The target was a DUF6922 domain-containing protein from Clostridia.

Target sequence: MKLEVKRVEKTLPEEFKVYFWDVELCDLNIEKHKRFIIERILNFGDHRALKWVLSNYDEATIKEVVQNSRNLTPKTARFWQYYFKLSEEEMRCFIKH

Starting nanobody (VHH), numbered sequentially along the chain: QVQLQESGGGLVQAGGSLRLSCAASGTIYRINIMGWYRQAPGKERELVASISGGGSTKYADSVKGRFTISRDNAKNTVYLQMNSLKPEDTAVYYCAVLEPDLRRLIFVIGYWGQGTQVTVSS

In silico complex, binder last:
């Protein structure tokens, strides 16, 4: 008899509900919804939430979100622009459409 | 929690060299800045040098060209090579780890080491 071990995907800590007011936390998948999760935590999270993001996503993934998001606040976008040494042309938040 | 342990301090004559090391226990991320601060008696603690996970460095003007900071991300360790030491370099040297503060959008000190004494005699 073969036993298959169900793989339980990580869910967000319940304390993060305050950052995700418009969805149920149990509906968030850390891989499928990574852009949304990273955007919200970068915009509204505290140091604990940031550490959670860093433990679940590599820096390249965070950088890609910073470059391609249109949903970062202006101050958040500027902070990460300087950290990653990005030009405004490299960030959707700063490109006029 | 992160704990920082400095080593390599001591007594040295002017013109000499010392190499400080600081090992972090716990998890350090590339976004964390690691650095060295110093405090001479009766003075405020001041930045000496800092280094990002990507290798970007910053130095106080008083140490440029004499001190070199380096970082081993795999070992969570930061080093300060101090050459051409002067009596005014005498201080307690503190290792520090800086974290982003997303609410203020700046880097702040998250952790301090206990410090190591460096004494440069004339």

Nothing was measured: all structures and effects on binding were predicted by a model.

## Round 1: Leu105

Replacing the binder's Leu105 with Ala was predicted to cause a large loss of binding. In the parent, here the starting design, this CDR3 leucine lay against the target's Lys75 and Phe79. The variant could not be placed reliably on the target, suggesting that a methyl group was a poor substitute at this site.

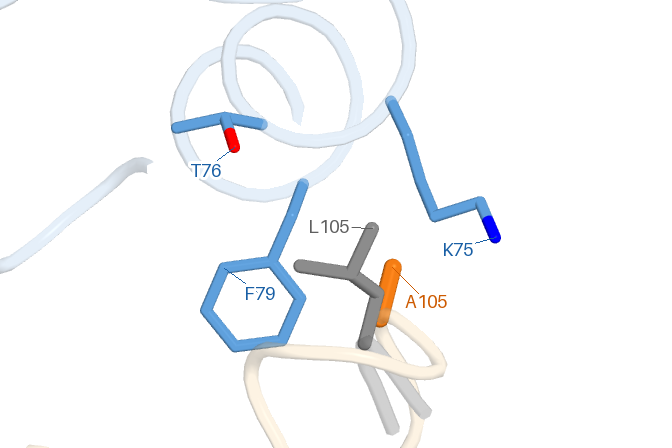
Leu105 to Ala near the target's Lys75, Thr76 and Phe79, with the old side chain gray, the new one orange and target residues blue. The close-ups each come from a single predicted structure, whose polar contacts are dashed; the text goes by what most predictions agree on, which may be fewer bonds.

## Round 2: Leu98

The Leu98 to Glu variant was predicted to bind far more strongly than the parent. Neither side chain at this CDR3 position touched the target consistently, so direct contacts did not explain the gain. Glu98 was carried forward in the new parent.

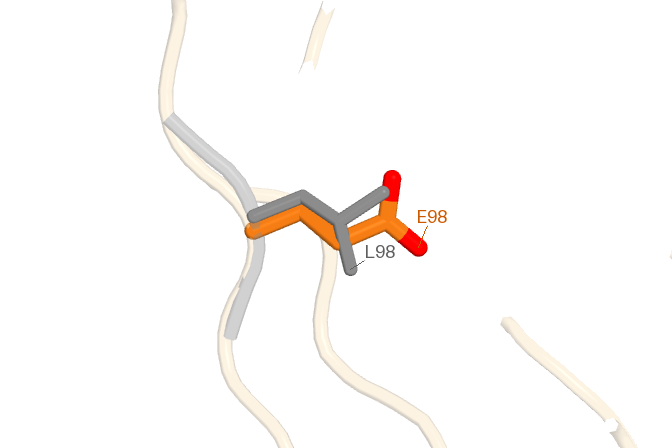
Leu98 to Glu, with no target residue close enough to draw.

## Round 3: Phe107 and Tyr111

Together, Phe107 to Thr and Tyr111 to Gln in CDR3 made the binder less sticky in the model. Phe107 had rested on the target's Phe79, whereas the smaller threonine met the target's Tyr83. Gln111 lost the tyrosine's hydrogen bond to the target's Lys51. Either change could have been costly, and extra packing by the binder's Ile31 did not compensate.

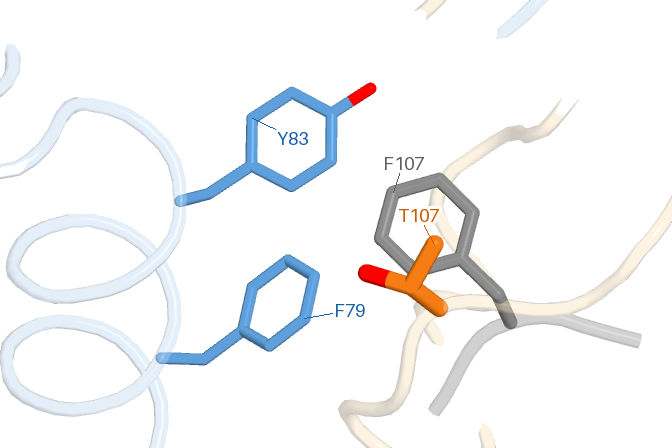
Phe107 to Thr beside the target's Phe79 and Tyr83.

## Round 4: Leu105

With Leu105 changed to Ile, the predicted result was a steep fall in binding. No dependable pose remained to show contact with the target's Lys75 and Phe79. Isoleucine matches leucine in size and hydrophobicity but branches nearer the backbone, so shape probably mattered here.

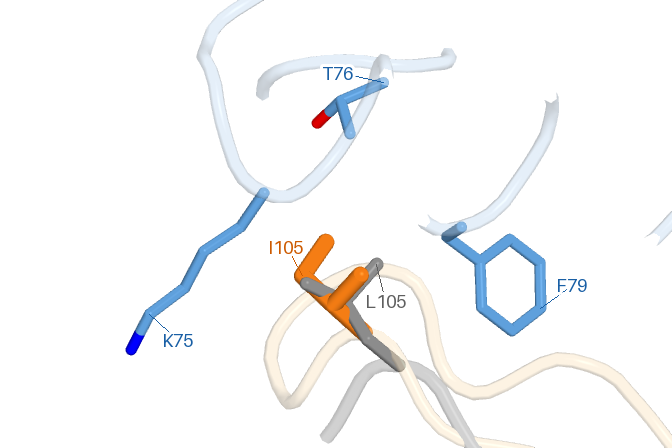
Leu105 to Ile beside the target's Lys75, Thr76 and Phe79.

## Round 5: Ile31 and Arg104

A variant combining Ile31 to Leu in CDR1 with Arg104 to Gly in CDR3 was computed to bind far more weakly than the parent. Leu31 kept isoleucine's packing on the target's Trp80 and Tyr83 and its backbone hydrogen bond to the latter, and also reached the target's Leu54, Glu59 and Phe84.

Position 104 had no lasting contact before or after, but the binder's Tyr111 lost its bond to the target's Lys51. Glycine may have loosened CDR3, although the two replacements were not separated.

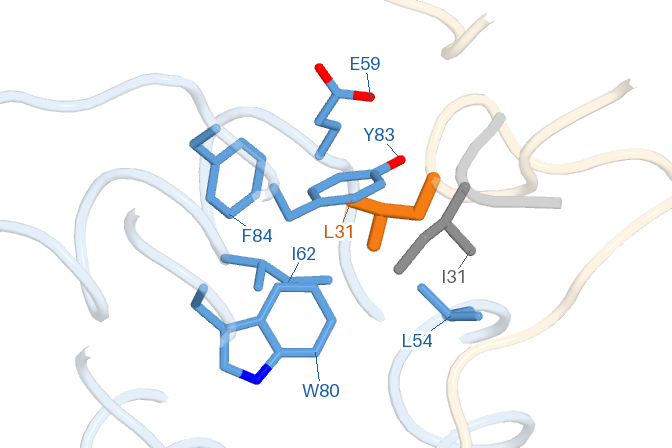
Ile31 to Leu among the target's Leu54, Glu59, Trp80, Tyr83 and Phe84.

## Round 6: Leu105 and Phe107

Changing Leu105 to Ser and Phe107 to Met lowered the binder's predicted hold on the target. Ser105 still touched the target's Lys75 and Phe79, and Met107 stayed on that phenylalanine, but the salt bridge from the binder's Glu99 to the target's Lys51 disappeared. Since this serine variant held a pose where the alanine and isoleucine variants had not, hydrophobic bulk alone could not explain the preference at 105.

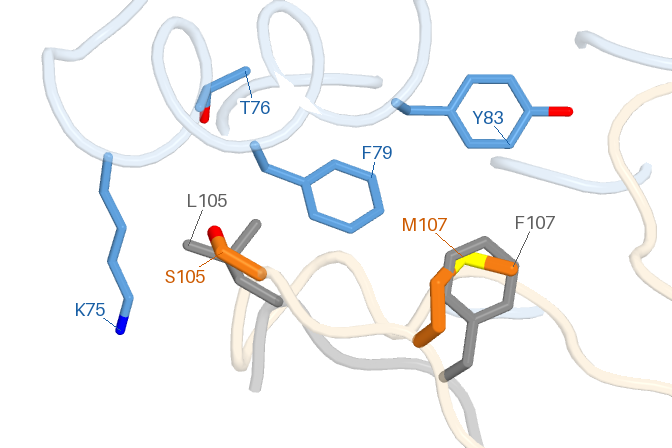
Leu105 to Ser and Phe107 to Met near the target's Lys75, Thr76, Phe79 and Tyr83.

## Round 7: Tyr111

Replacing Tyr111 with Phe brought a loss of predicted binding. The ring remained, but without its hydroxyl it only grazed the target's Lys51. This replacement isolated the hydroxyl and suggested that its hydrogen bond to the lysine was useful in this pose.

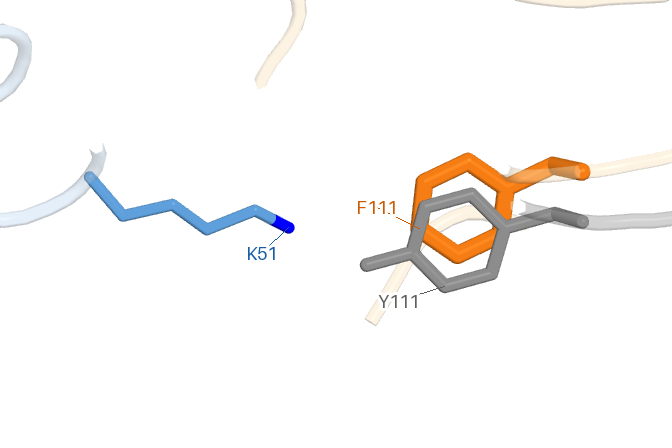
Tyr111 to Phe beside the target's Lys51.

## Round 8: Tyr29 and Phe107

The variant with Tyr29 to Phe and Phe107 to Pro was expected to bind much less strongly than the parent. In CDR1, Phe29 gave up the tyrosine's packing on the target's Leu54 and Ser55. Pro107 met the target's Tyr82 instead of Phe79.

The whole binder shifted, gaining some contacts but losing others, including its Glu99 salt bridge. Proline restricts the backbone and may have reshaped CDR3, though its share of the loss was unknown.

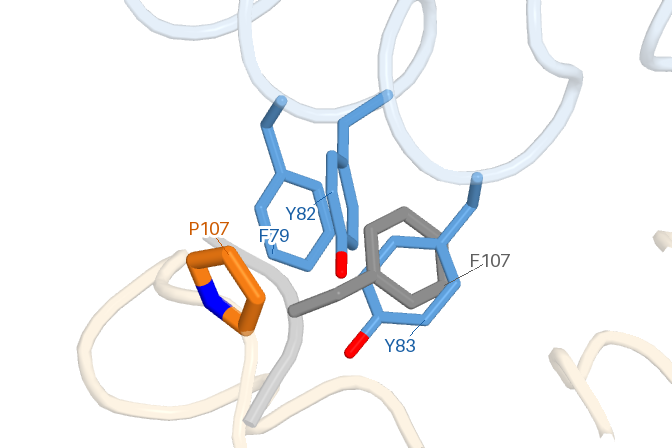
Phe107 to Pro near the target's Phe79, Tyr82 and Tyr83, with the old binder laid onto the new pose.

## Round 9: Glu99 and Ile106

Two CDR3 replacements, Glu99 to Asp and Ile106 to Val, left the binder far less sticky in the prediction. Glu99 had paired with the target's Lys51, while Ile106 only brushed the target's Phe79. Each replacement kept the chemistry but removed one carbon. With no trustworthy pose, altered reach could not be distinguished from an altered loop shape.

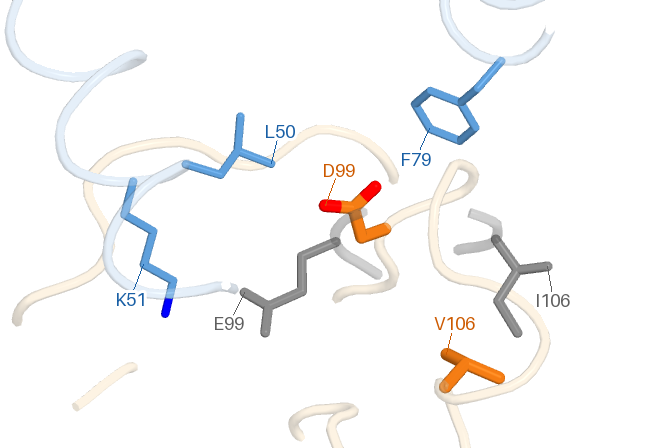
Glu99 to Asp and Ile106 to Val, laid onto the earlier pose near the target's Leu50, Lys51 and Phe79.

## Round 10: Leu102

When Leu102 in CDR3 became Val, the modelled result was weaker binding. Leucine had contacted the target's Gly45, Leu50 and Trp80, whereas valine touched Asp46, His47 and Leu50. The shorter side chain apparently could not reach the tryptophan and settled for more polar neighbors.

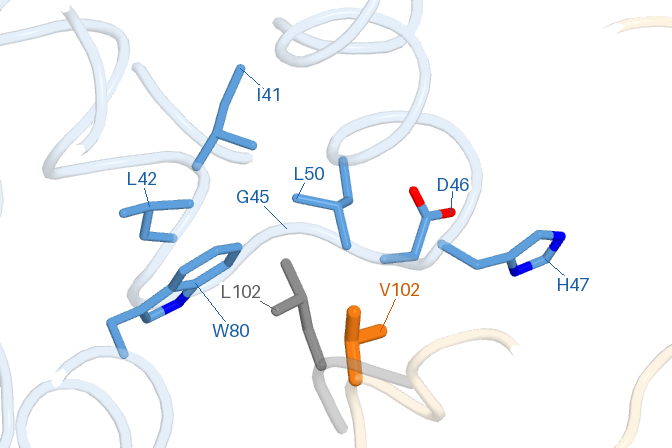
Leu102 to Val among the target's Gly45, Asp46, His47, Leu50 and Trp80.

## Round 11: Ile31 and Leu105

With Ile31 changed to Arg and Leu105 to Phe, the variant was predicted to bind far less strongly than the parent, and its placement became uncertain. Arginine put a charge where isoleucine had met the target's Trp80 and Tyr83. Phenylalanine added a rigid ring where leucine had met the target's Lys75 and Phe79. Either could have disrupted the fit.

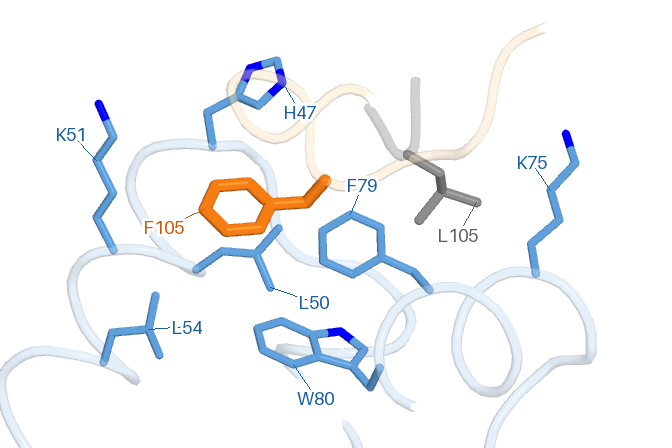
Leu105 to Phe, with target residues including Lys75, Phe79 and Trp80.

## Round 12: Pro100 and Ile106

In CDR3, Pro100 to Tyr with Ile106 to Ala sharply reduced the binder's computed grip. Pro100 had nestled against the target's Leu50 and Phe79, and Ile106 had only skimmed the latter. No convincing complex emerged. Trading a compact, constraining proline for a large aromatic residue was a plausible cause, but the alanine could also have contributed.

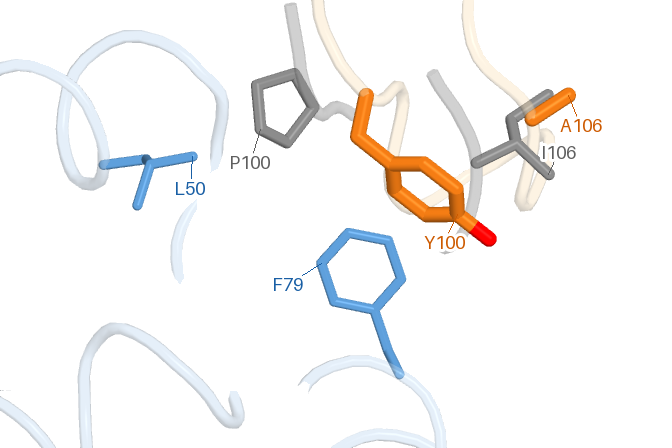
Pro100 to Tyr and Ile106 to Ala, laid onto the earlier pose near the target's Leu50 and Phe79.

## Round 13: Leu102

Replacing Leu102 with Arg led to a large predicted loss of binding and left no reliable pose. A long, charged side chain probably suited the nonpolar surface of the target's Gly45, Leu50 and Trp80 poorly. Together with the valine result, this pointed to a need for both hydrophobicity and adequate reach.

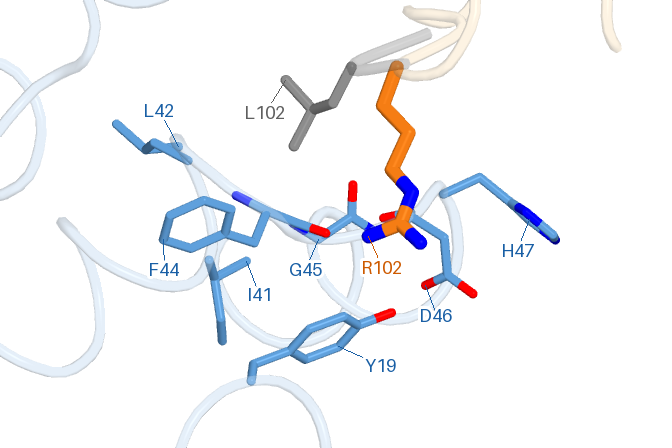
Leu102 to Arg, laid onto the earlier pose near target residues including Gly45, Asp46 and His47.

## Round 14: Ile31 and Glu99

The variant carrying Ile31 to Leu and Glu99 to Lys was predicted to bind more strongly than the parent. Leu31 added the target's Leu54 to its packing on Trp80 and Tyr83, but lost its backbone hydrogen bond. Reversing the charge at 99 ended the salt bridge to the target's Lys51, and Lys99 found no regular partner.

The pose shifted. The binder's Ile33 now lay on the target's Tyr82 and Tyr83, and the binder's Arg30 made a backbone hydrogen bond to the latter. The binder's Tyr29 left the target's Leu54 and Ser55, and its Pro100 left the target's Leu50.

Leu31 had also appeared in a much weaker variant in round 5, so the gain could be credited only to the pair. Both replacements were carried forward.

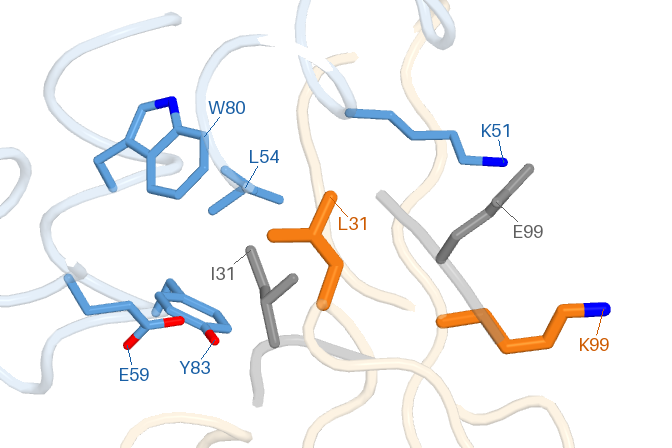
Ile31 to Leu and Glu99 to Lys, with the target's Lys51, Leu54, Glu59, Trp80 and Tyr83.

## Round 15: Ser52 and Ile106

Ser52 to Arg in CDR2, together with Ile106 to Ser, made the binder far less sticky in the model, with no well-defined pose. The small Ser52 had sat against the target's Tyr83, where arginine may have lacked room. Ile106 had hardly touched the target's Phe79, but a polar replacement might have disturbed CDR3 itself.

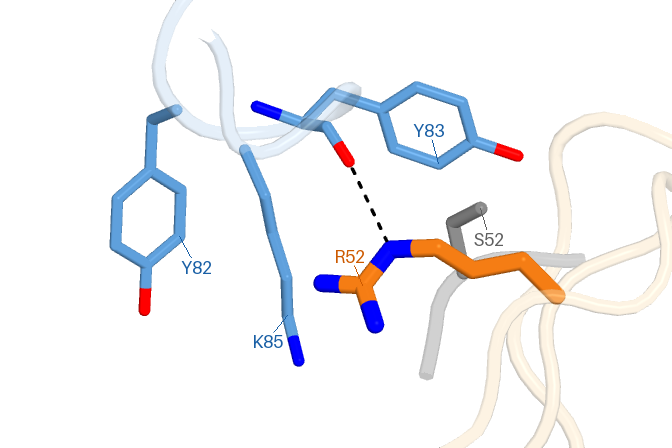
Ser52 to Arg near the target's Tyr82, Tyr83 and Lys85.

## Round 16: Ile33

Shortening Ile33 in CDR1 to Val produced a large drop in predicted binding. Isoleucine had packed against the target's Tyr82 and Tyr83, and the variant could not be positioned with confidence. As valine is just one carbon smaller, close packing on these rings was probably important.

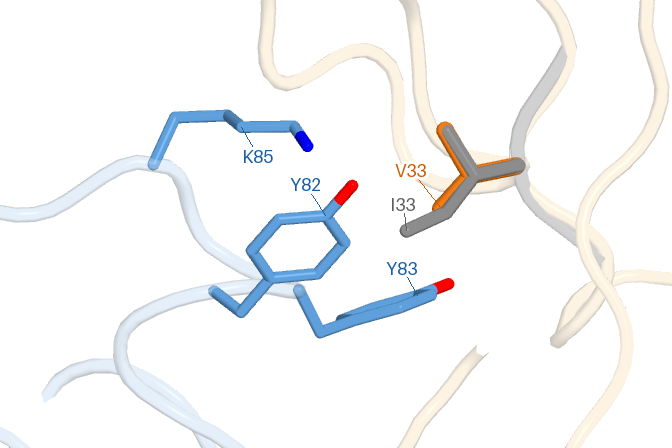
Ile33 to Val, laid onto the earlier pose near the target's Tyr82, Tyr83 and Lys85.

## Round 17: Leu31

The Leu31 to Phe variant was computed to bind much more weakly than the parent. Of leucine's three target partners, Leu54, Trp80 and Tyr83, phenylalanine kept only Leu54. The broad, flat ring seemed unable to fit where a branched aliphatic side chain had.

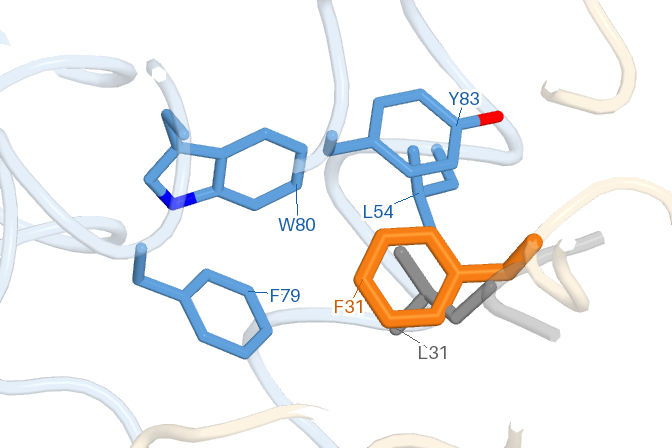
Leu31 to Phe among the target's Leu54, Phe79, Trp80 and Tyr83.

## Round 18: Ser56

Changing Ser56 in CDR2 to Arg greatly weakened the binder's predicted hold, and no credible pose was found. Serine had lain against the target's Phe84 and Lys85. Arginine may have crowded this site or been repelled by the lysine.

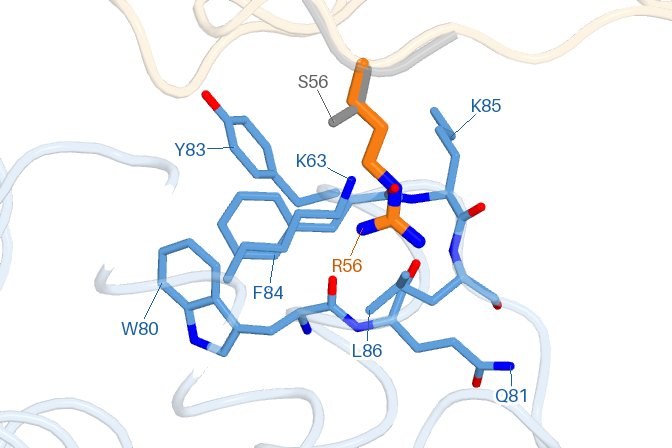
Ser56 to Arg, laid onto the earlier pose near target residues including Lys63, Phe84 and Lys85.

## What the predictions favored

The best design came from round 14 and combined Ile31 to Leu, Leu98 to Glu and Glu99 to Lys. It had a confidently modelled interface and was predicted to bind far better than the starting nanobody.

Final sequence: QVQLQESGGGLVQAGGSLRLSCAASGTIYRLNIMGWYRQAPGKERELVASISGGGSTKYADSVKGRFTISRDNAKNTVYLQMNSLKPEDTAVYYCAVEKPDLRRLIFVIGYWGQGTQVTVSS

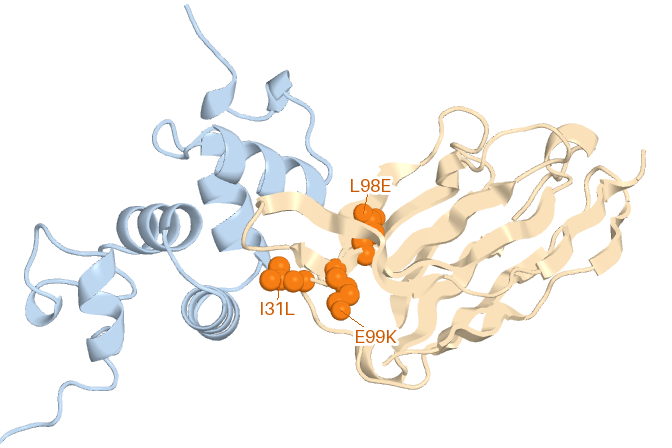
The final complex, with the target pale blue, the binder pale orange and side chains that differ from the start as orange spheres.

The predictions favored close nonpolar packing on the target's helical aromatic residues Phe79, Trp80, Tyr82 and Tyr83. On the binder, this meant leucine or isoleucine at 31, isoleucine at 33, and leucine at 102 and 105. Pro100 and Phe107 also covered the target's Phe79, though neither was replaced alone.

Polar contacts completed the interface. The binder's Arg30 formed a salt bridge with the target's Glu59, and its small Ser50 and Ser56 met the target's Lys85. Glutamate was favored at binder position 98 and, in the final pose, hydrogen-bonded to the target's Tyr82. The salt bridge to the target's Lys51 was dispensable in that pose.

The predictions argued against shortening binder residues 33, 102 or 105, against isoleucine at 105 or an aromatic ring at 31, and against arginine at 56 or 102. Even among similar hydrophobic side chains, they favored a particular length and branching at each site.